# Antibody replacements against a Pseudomonas lectin domain protein

The target is a calcium-mediated lectin domain-containing protein from Pseudomonas, and the sequence shown may be just one domain of it. The site combines a loop near the N-terminus with a neighbouring, largely hydrophobic strand surface and nearby acidic residues.

Target: MSEHSGLLLSNGYLAVGIGNSFFVSEDLTVIHTSQLLRIEAPGTGNSAGKFIITVNNPGNGGTAIPVGPGNPSQLTYERYGYPTRHAGSGSITFVWDPTRKTLDATFEAVLVPVAQYPAVKLTDGAIRYFE

Starting antibody Fv: VH: QVQLVQSGAEVKKPGASVKVSCKASGYTFTDENAHWVRQAPGQGLEWMGYIYFDDGDTKYAQNFQDRVTMTRDTSISTAYMELSRLRSDDTAVYYCARLIRKKGEKRPKLYWGQGTTVTVSS VL: DIVMSQSPSSLSASVGDRVTITCKSSQSFGGTLESLLRLAWYQQKPGKSPKLLIYWNFLLYSGVPDRFSGSGSGTDFTLTISSLQPEDFATYYCQQFYSGGTFGQGTKLEIK

A model of the two together, with the target as the first chain:
Amino acid sequence: MSEHSGLLLSNGYLAVGIGNSFFVSEDLTVIHTSQLLRIEAPGTGNSAGKFIITVNNPGNGGTAIPVGPGNPSQLTYERYGYPTRHAGSGSITFVWDPTRKTLDATFEAVLVPVAQYPAVKLTDGAIRYFE
Amino acid sequence: QVQLVQSGAEVKKPGASVKVSCKASGYTFTDENAHWVRQAPGQGLEWMGYIYFDDGDTKYAQNFQDRVTMTRDTSISTAYMELSRLRSDDTAVYYCARLIRKKGEKRPKLYWGQGTTVTVSS
Amino acid sequence: DIVMSQSPSSLSASVGDRVTITCKSSQSFGGTLESLLRLAWYQQKPGKSPKLLIYWNFLLYSGVPDRFSGSGSGTDFTLTISSLQPEDFATYYCQQFYSGGTFGQGTKLEIK
């Protein structure tokens, strides 16, 4: 029954394909209240920048939630020396266990173009977190 | 610092059992696990299985499934591996490898015990 | 159990050489990025416990020099030492964590 990873060197991670590359964070900050789920994921190693994902009035999840302007979920990608990127579309599905304080999520999104930077696909997003 | 200390060397006859212990000192934690890995003389590393300390859940390698039992005692931070129906080709160094998060640290680290030599000879 | 096959079984190289060691799994770890992170590399010297070098396929463990790197996908994974040092004489193992935690059979690296 256990879904434990055999070699997990952190209490959580976010991994996502970003364009033709990938991003990994193992230093997550997760806040879950009745009004807000907020996930902050600063990159680890060669992964530059930070992802921030929010969900308004999140409950415990279980179904896909749209990401982007006018939707319950927002996603941003910040990187020093670059303009902040925002998702214009996407989806996140999460499960929050309030007793164990654990989060499991999958997501995908498209970052809106800004200045000379074209749209960027975020693919195969995965989040696992436990306190 | 965290230190893993394994029980001492054992000499056994074929058909006997051996129980190796692996005690961690200097901390109290949840969400840790222990792997057991052995190495026969001149050979590579062989994964035997793992156990999680929080719920006692185990997974064993297929070759050991019917002979190995892994347990833990969370009150003394000790993992155990028992191998039964020993035969001469079980002669090896047995290692524990544990993922441990110390109080006040964000990330667990991987620690290895010093190894326990088990010799099986008729 | 997933079988991990390493090659070569042994090799000799000189200080300063670029060395590669490969590991192949008997099955794919699935198609998602997360599942590809289920690989680690270890160094072991005679009479010593193994040391973790690389986890999640490409992340350096604490204190490991940046001349070590990991790469790969699907069933094929590679450990690279970009400029071999005398202290790198050892045996190297891959380990998968997709199902259980099986090791490759090892690659012995000898310094000429």

All structures and binding outcomes here are computed predictions, and none comes from an experiment. Binder residues carry H: for the heavy chain or L: for the light, while target residues have no prefix. Numbering is sequential along each chain. Each mutant is made from and compared with the reference, the best design so far, and only improvements are carried forward.

## 1. H:D31S/H:Y52Q

If the budget covers only mutants that improve binding, does H:D31S/H:Y52Q qualify?

It doesn't; predicted binding is flat. In CDR-H2, H:Y52 rests against target H4 and hydrogen-bonds to the S5 backbone, whereas glutamine only brushes S2 and H4. In CDR-H1, serine loses the faint contact of H:D31 with F130. Neither original side chain appears essential, though their effects could offset each other.

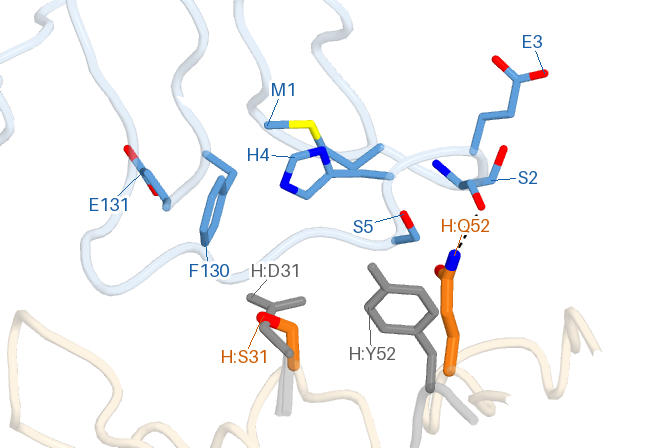
H:Y52Q/H:D31S near target H4, S5 and F130, with old side chains in gray, new ones in orange and target residues in blue. The close-ups each come from a single predicted structure, whose polar contacts are dashed; the text counts only contacts that most of the models share.

## 2. H:L99S/L:L37Y

After H:L99S/L:L37Y, does binding go down?

Yes, it is predicted to go down. H:L99 in CDR-H3 lies against target L7 and L9, while L:L37 in CDR-L1 grazes A15. The mutant cannot be placed reliably on the target. Serine may remove useful hydrophobic packing, or tyrosine may crowd its loop, but the two cannot be separated here.

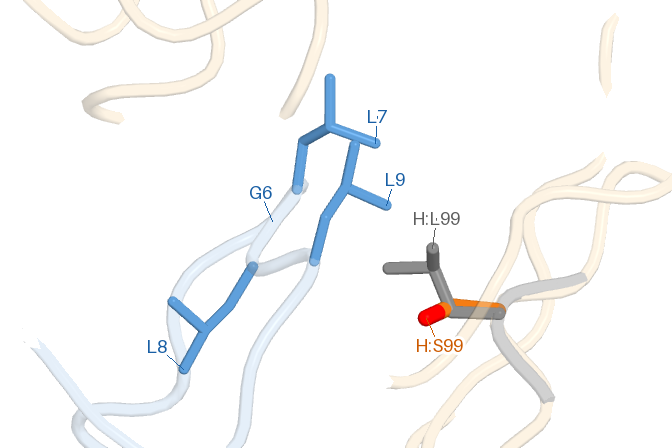
H:L99S, overlaid on the reference pose, beside target G6, L7, L8 and L9.

## 3. H:D55N/L:L33D

Does H:D55N/L:L33D improve affinity for the target?

No, computed affinity drops. L:L33 in CDR-L1 covers A15, V16 and F22, while H:D55 in CDR-H2 only skims target H4. No dependable binding arrangement emerges for the mutant. Placing a charged aspartate on a nonpolar patch is a plausible cause, although H:D55N may contribute.

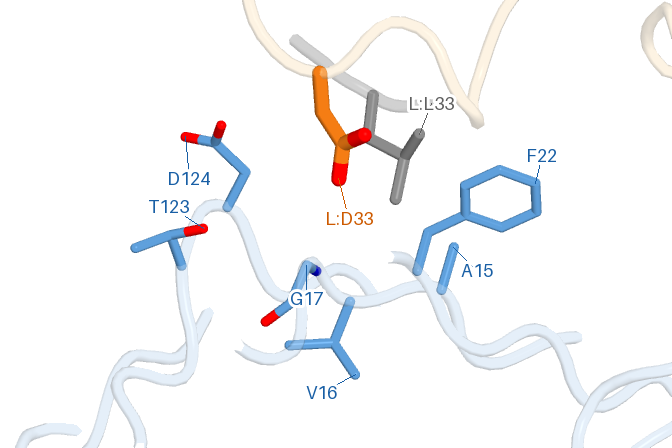
L:L33D, overlaid on the reference pose, beside target A15, V16 and F22.

## 4. L:L33I

Does L:L33I represent an improvement in binding?

Yes, a predicted improvement, and this mutant becomes the reference. Isoleucine keeps the contacts with V16 and F22 and trades A15 for G17. It is hydrophobic like leucine but branches closer to the backbone, a shape that may fit this strand surface better.

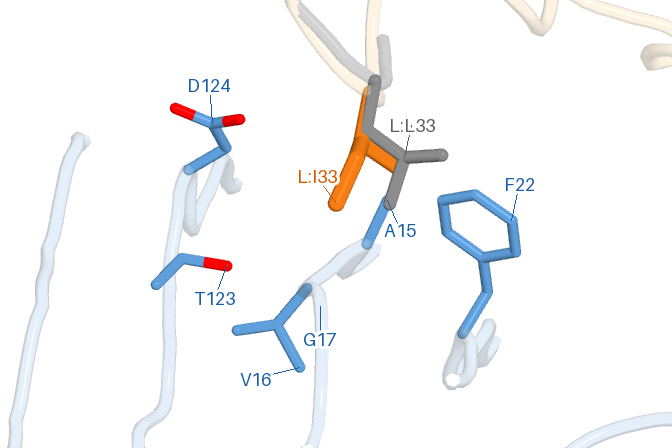
L:L33I with target A15, V16, G17 and F22.

## 5. L:L37V

With L:L37V in the binder, is the complex more or less stable?

Far less stable, by prediction. L:L37 makes only glancing contact with Y13 and A15, yet the valine mutant has no trustworthy placement. Such light contacts do not explain so large a loss. Leucine may instead support the shape of CDR-L1, which would also fit the decline of the mutant containing L:L37Y.

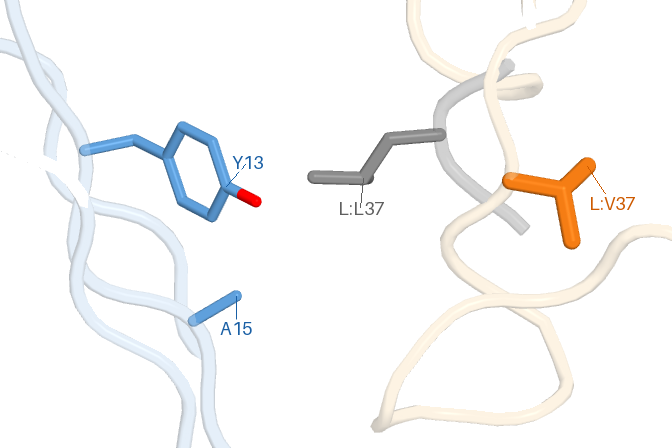
L:L37V with target Y13 and A15.

## 6. H:Y52L

Where does H:Y52L belong: stronger binder, weaker binder or no change?

No change in modelled binding. The tyrosine lies against target H4 and hydrogen-bonds to the backbone of S5 and G6. Leucine hardly reaches H4, and H:D55 and H:D57 also lose their contacts with that histidine. Together with the earlier glutamine, this suggests that the tyrosine's bonds add little net strength, perhaps because water can replace them.

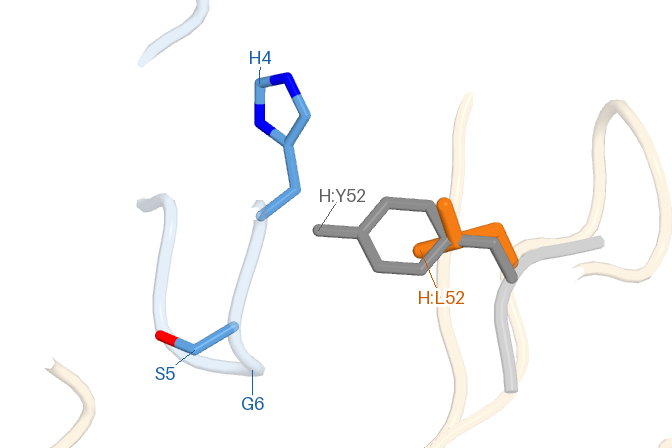
H:Y52L with target H4, S5 and G6.

## 7. H:Y50R/L:E34R

Does H:Y50R/L:E34R earn a place in a budget reserved for better binders?

It doesn't; predicted binding falls sharply. H:Y50 in CDR-H2 sits against G6, while L:E34 in CDR-L1 hydrogen-bonds to Y13 and contacts both Y13 and A126. The mutant's position on the target is uncertain. Two long, positive side chains, one reversing a charge, may disrupt these contacts, but neither can be blamed alone.

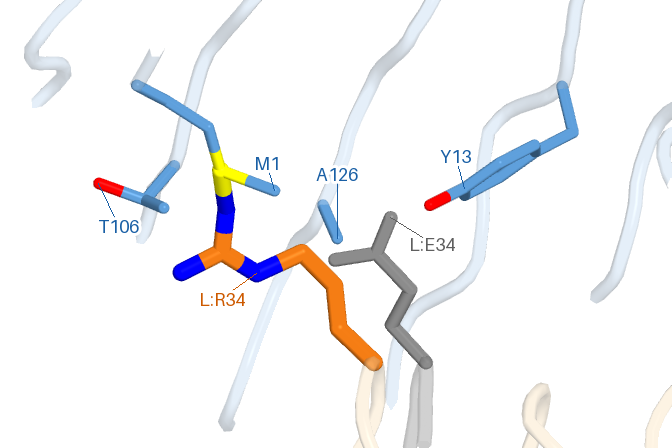
L:E34R with target M1, Y13, T106 and A126.

## 8. L:F97L

Does binding fall after L:F97L?

No, it is expected to stay level. L:F97 in CDR-L3 leans on target L7. Leucine keeps that contact, touches S5 and hydrogen-bonds to it through its own backbone. Elsewhere, L:L52 and L:W56 gain contacts with target L7, while H:D55 and H:L99 lose theirs with target H4 and L8, respectively. The gains and losses seem to balance.

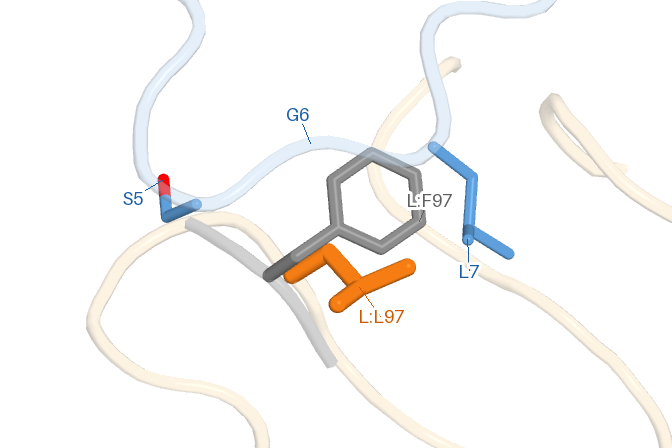
L:F97L with target S5, G6 and L7.

## 9. L:F97Y

Is affinity improved by L:F97Y?

Yes, predicted affinity improves greatly, and the replacement joins L:L33I in the reference. The binder shifts on the target, and the ring moves from target L7 to G6 and L8. H:H35 gains packing against target L7, and H:L110 against L8. H:K106 exchanges its D27 salt bridge for a hydrogen bond to T29.

Tyrosine adds only a hydroxyl, which shows no hydrogen bond to the target. The benefit may therefore come from the way the target's N-terminal loop is reseated.

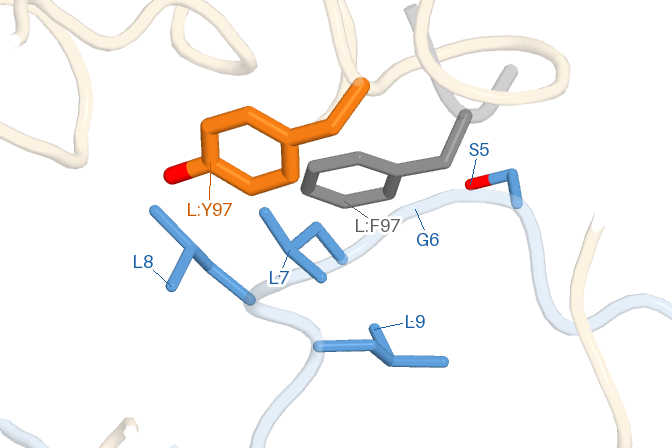
L:F97Y with target G6, L7 and L8.

## 10. L:N57M

Is L:N57M a step forward in binding?

Yes, it is computed to be an improvement, and it enters the reference. In CDR-L2, L:N57 has no lasting contact with the target, whereas methionine reaches F22. A flexible, nonpolar side chain suits an aromatic ring, which probably explains the gain. Other contacts also change: H:R101 meets N11, and L:W56 leaves A15.

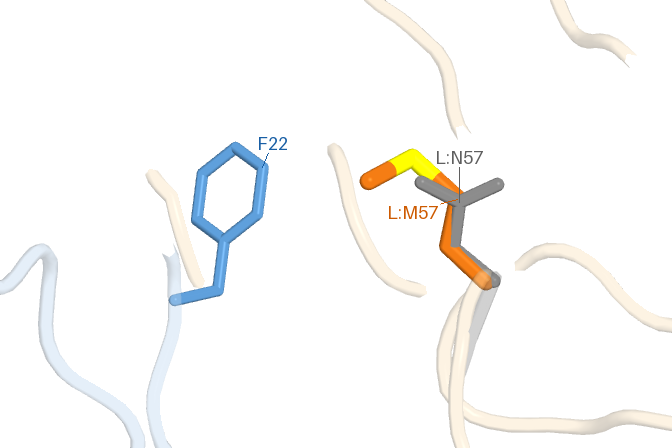
L:N57M with target F22.

## 11. L:W56F

Does L:W56F make the complex more or less stable?

Much less stable, according to the prediction. L:W56 in CDR-L2 lies on Y13 and V24 and hydrogen-bonds to E26. Phenylalanine keeps both packing partners but has no ring NH to donate that bond. The missing bond, the smaller ring or both may be responsible, and several CDR-H3 contacts rearrange as well.

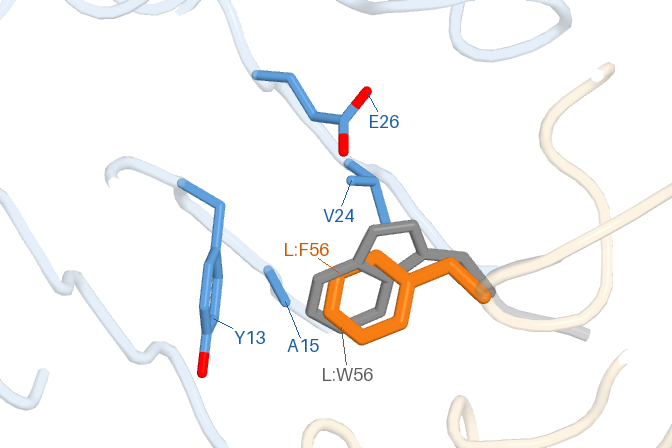
L:W56F with target Y13, A15, V24 and E26.

## 12. H:P108Y

Which bin fits H:P108Y: stronger binder, weaker binder or no change?

No change is predicted, so proline stays in the reference. H:P108 in CDR-H3 contacts target L9 and S10. Tyrosine keeps both, reaches F130 and forms a backbone-to-backbone hydrogen bond with target L9, plausibly using the amide NH that proline lacks. Losses elsewhere, including the salt bridge from H:R107 to D27, may cancel these gains.

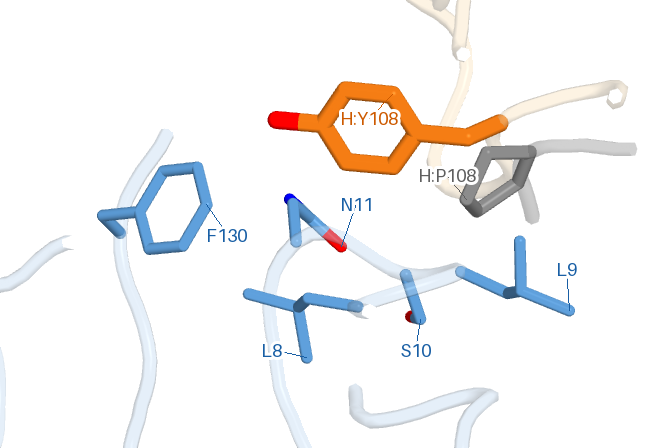
H:P108Y with target L9, S10 and F130.

## 13. L:E34Y/L:Q95S

If only better binders are funded, does L:E34Y/L:Q95S qualify?

It doesn't; modelled binding goes down. In the reference, L:E34 hydrogen-bonds to Y13, rests against Y13 and A126, and forms a salt bridge with R128. Tyrosine retains only the Y13 packing. In CDR-L3, serine loses the marginal contact of L:Q95 with target L7. Losing glutamate's polar interactions is the likelier cause and fits the mutant containing L:E34R, but neither mutant isolates this position.

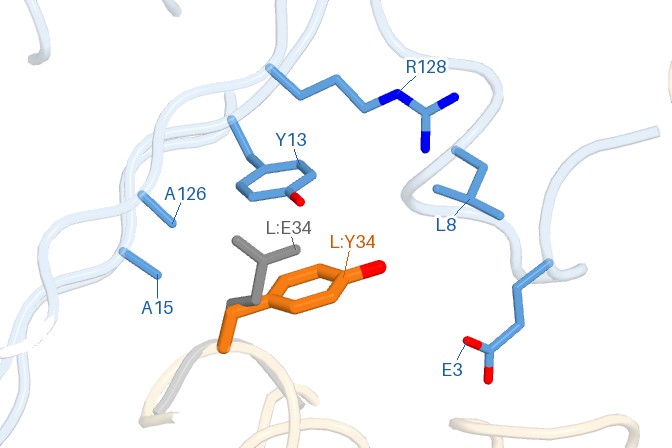
L:E34Y with target Y13, A126 and R128.

## 14. L:Y55I

Does L:Y55I raise the binder's affinity?

No, computed affinity is steady. The framework residue L:Y55 contacts target L9 and E26 and hydrogen-bonds to E26, which isoleucine scarcely reaches. Unlike L:W56F, this replacement gives up a bond to E26 at no apparent cost. Neighbouring residues that share a target partner can evidently differ greatly in value.

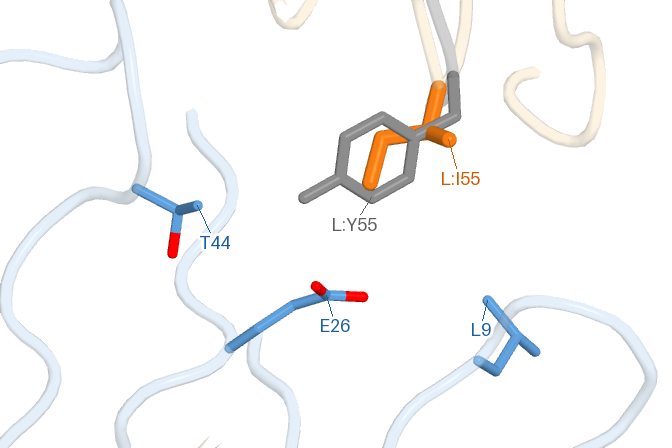
L:Y55I with target L9, E26 and T44.

## 15. H:E32R/H:P108Y

Does binding decline with H:E32R/H:P108Y?

No, it is predicted to rise instead, and both replacements enter the reference. H:E32 in CDR-H1 has no persistent target contact, but arginine hydrogen-bonds to N11 and to the backbone of target L8 and S10. Its length and multiple donors suit a loop with available carbonyls. H:Y108 again pairs with the backbone of target L9.

Because H:P108Y alone is neutral against the same reference, arginine probably drives the gain. Whether it needs the tyrosine is untested.

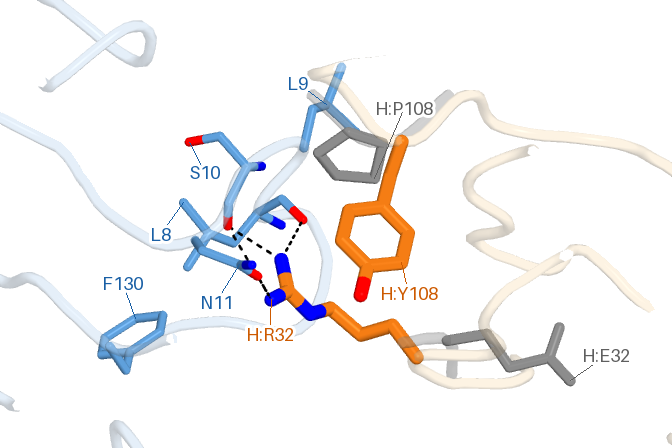
H:E32R/H:P108Y with target L8, L9, S10 and N11.

## What this target asks of a binder

The best design overall is mutant 15, which carries H:E32R/H:P108Y/L:L33I/L:N57M/L:F97Y. It is predicted to bind far better than the start, and its interface is modelled with confidence.

Final design: VH: QVQLVQSGAEVKKPGASVKVSCKASGYTFTDRNAHWVRQAPGQGLEWMGYIYFDDGDTKYAQNFQDRVTMTRDTSISTAYMELSRLRSDDTAVYYCARLIRKKGEKRYKLYWGQGTTVTVSS VL: DIVMSQSPSSLSASVGDRVTITCKSSQSFGGTIESLLRLAWYQQKPGKSPKLLIYWMFLLYSGVPDRFSGSGSGTDFTLTISSLQPEDFATYYCQQYYSGGTFGQGTKLEIK

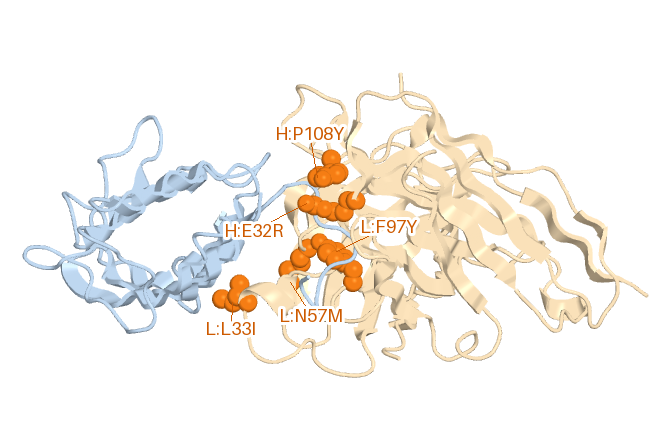
The final complex, with the target in pale blue, the binder in pale orange and side chains that differ from the start as orange spheres.

Along the target's N-terminal loop, the predictions favor tyrosine at L:97 over phenylalanine or leucine. They also favor arginine at H:32, tested alongside H:Y108, to hydrogen-bond to the loop's backbone. A hydrophobic residue at H:99, against target L7 and L9, is probably worth keeping.

On the strands, they favor nonpolar side chains around F22, namely isoleucine at L:33, methionine at L:57 and leucine at L:37. Tryptophan is preferred at L:56, where it spans Y13 and V24 and bonds to E26. Glutamate at L:34 appears to suit Y13 and R128, while H:52 and L:55 tolerate the replacements tried.

The predictions argue most clearly against shrinking L:W56 to phenylalanine or L:L37 to valine. With less certainty, since these come from paired replacements, they also disfavor aspartate at L:33, serine at H:99, arginine at H:50 and the loss of glutamate at L:34.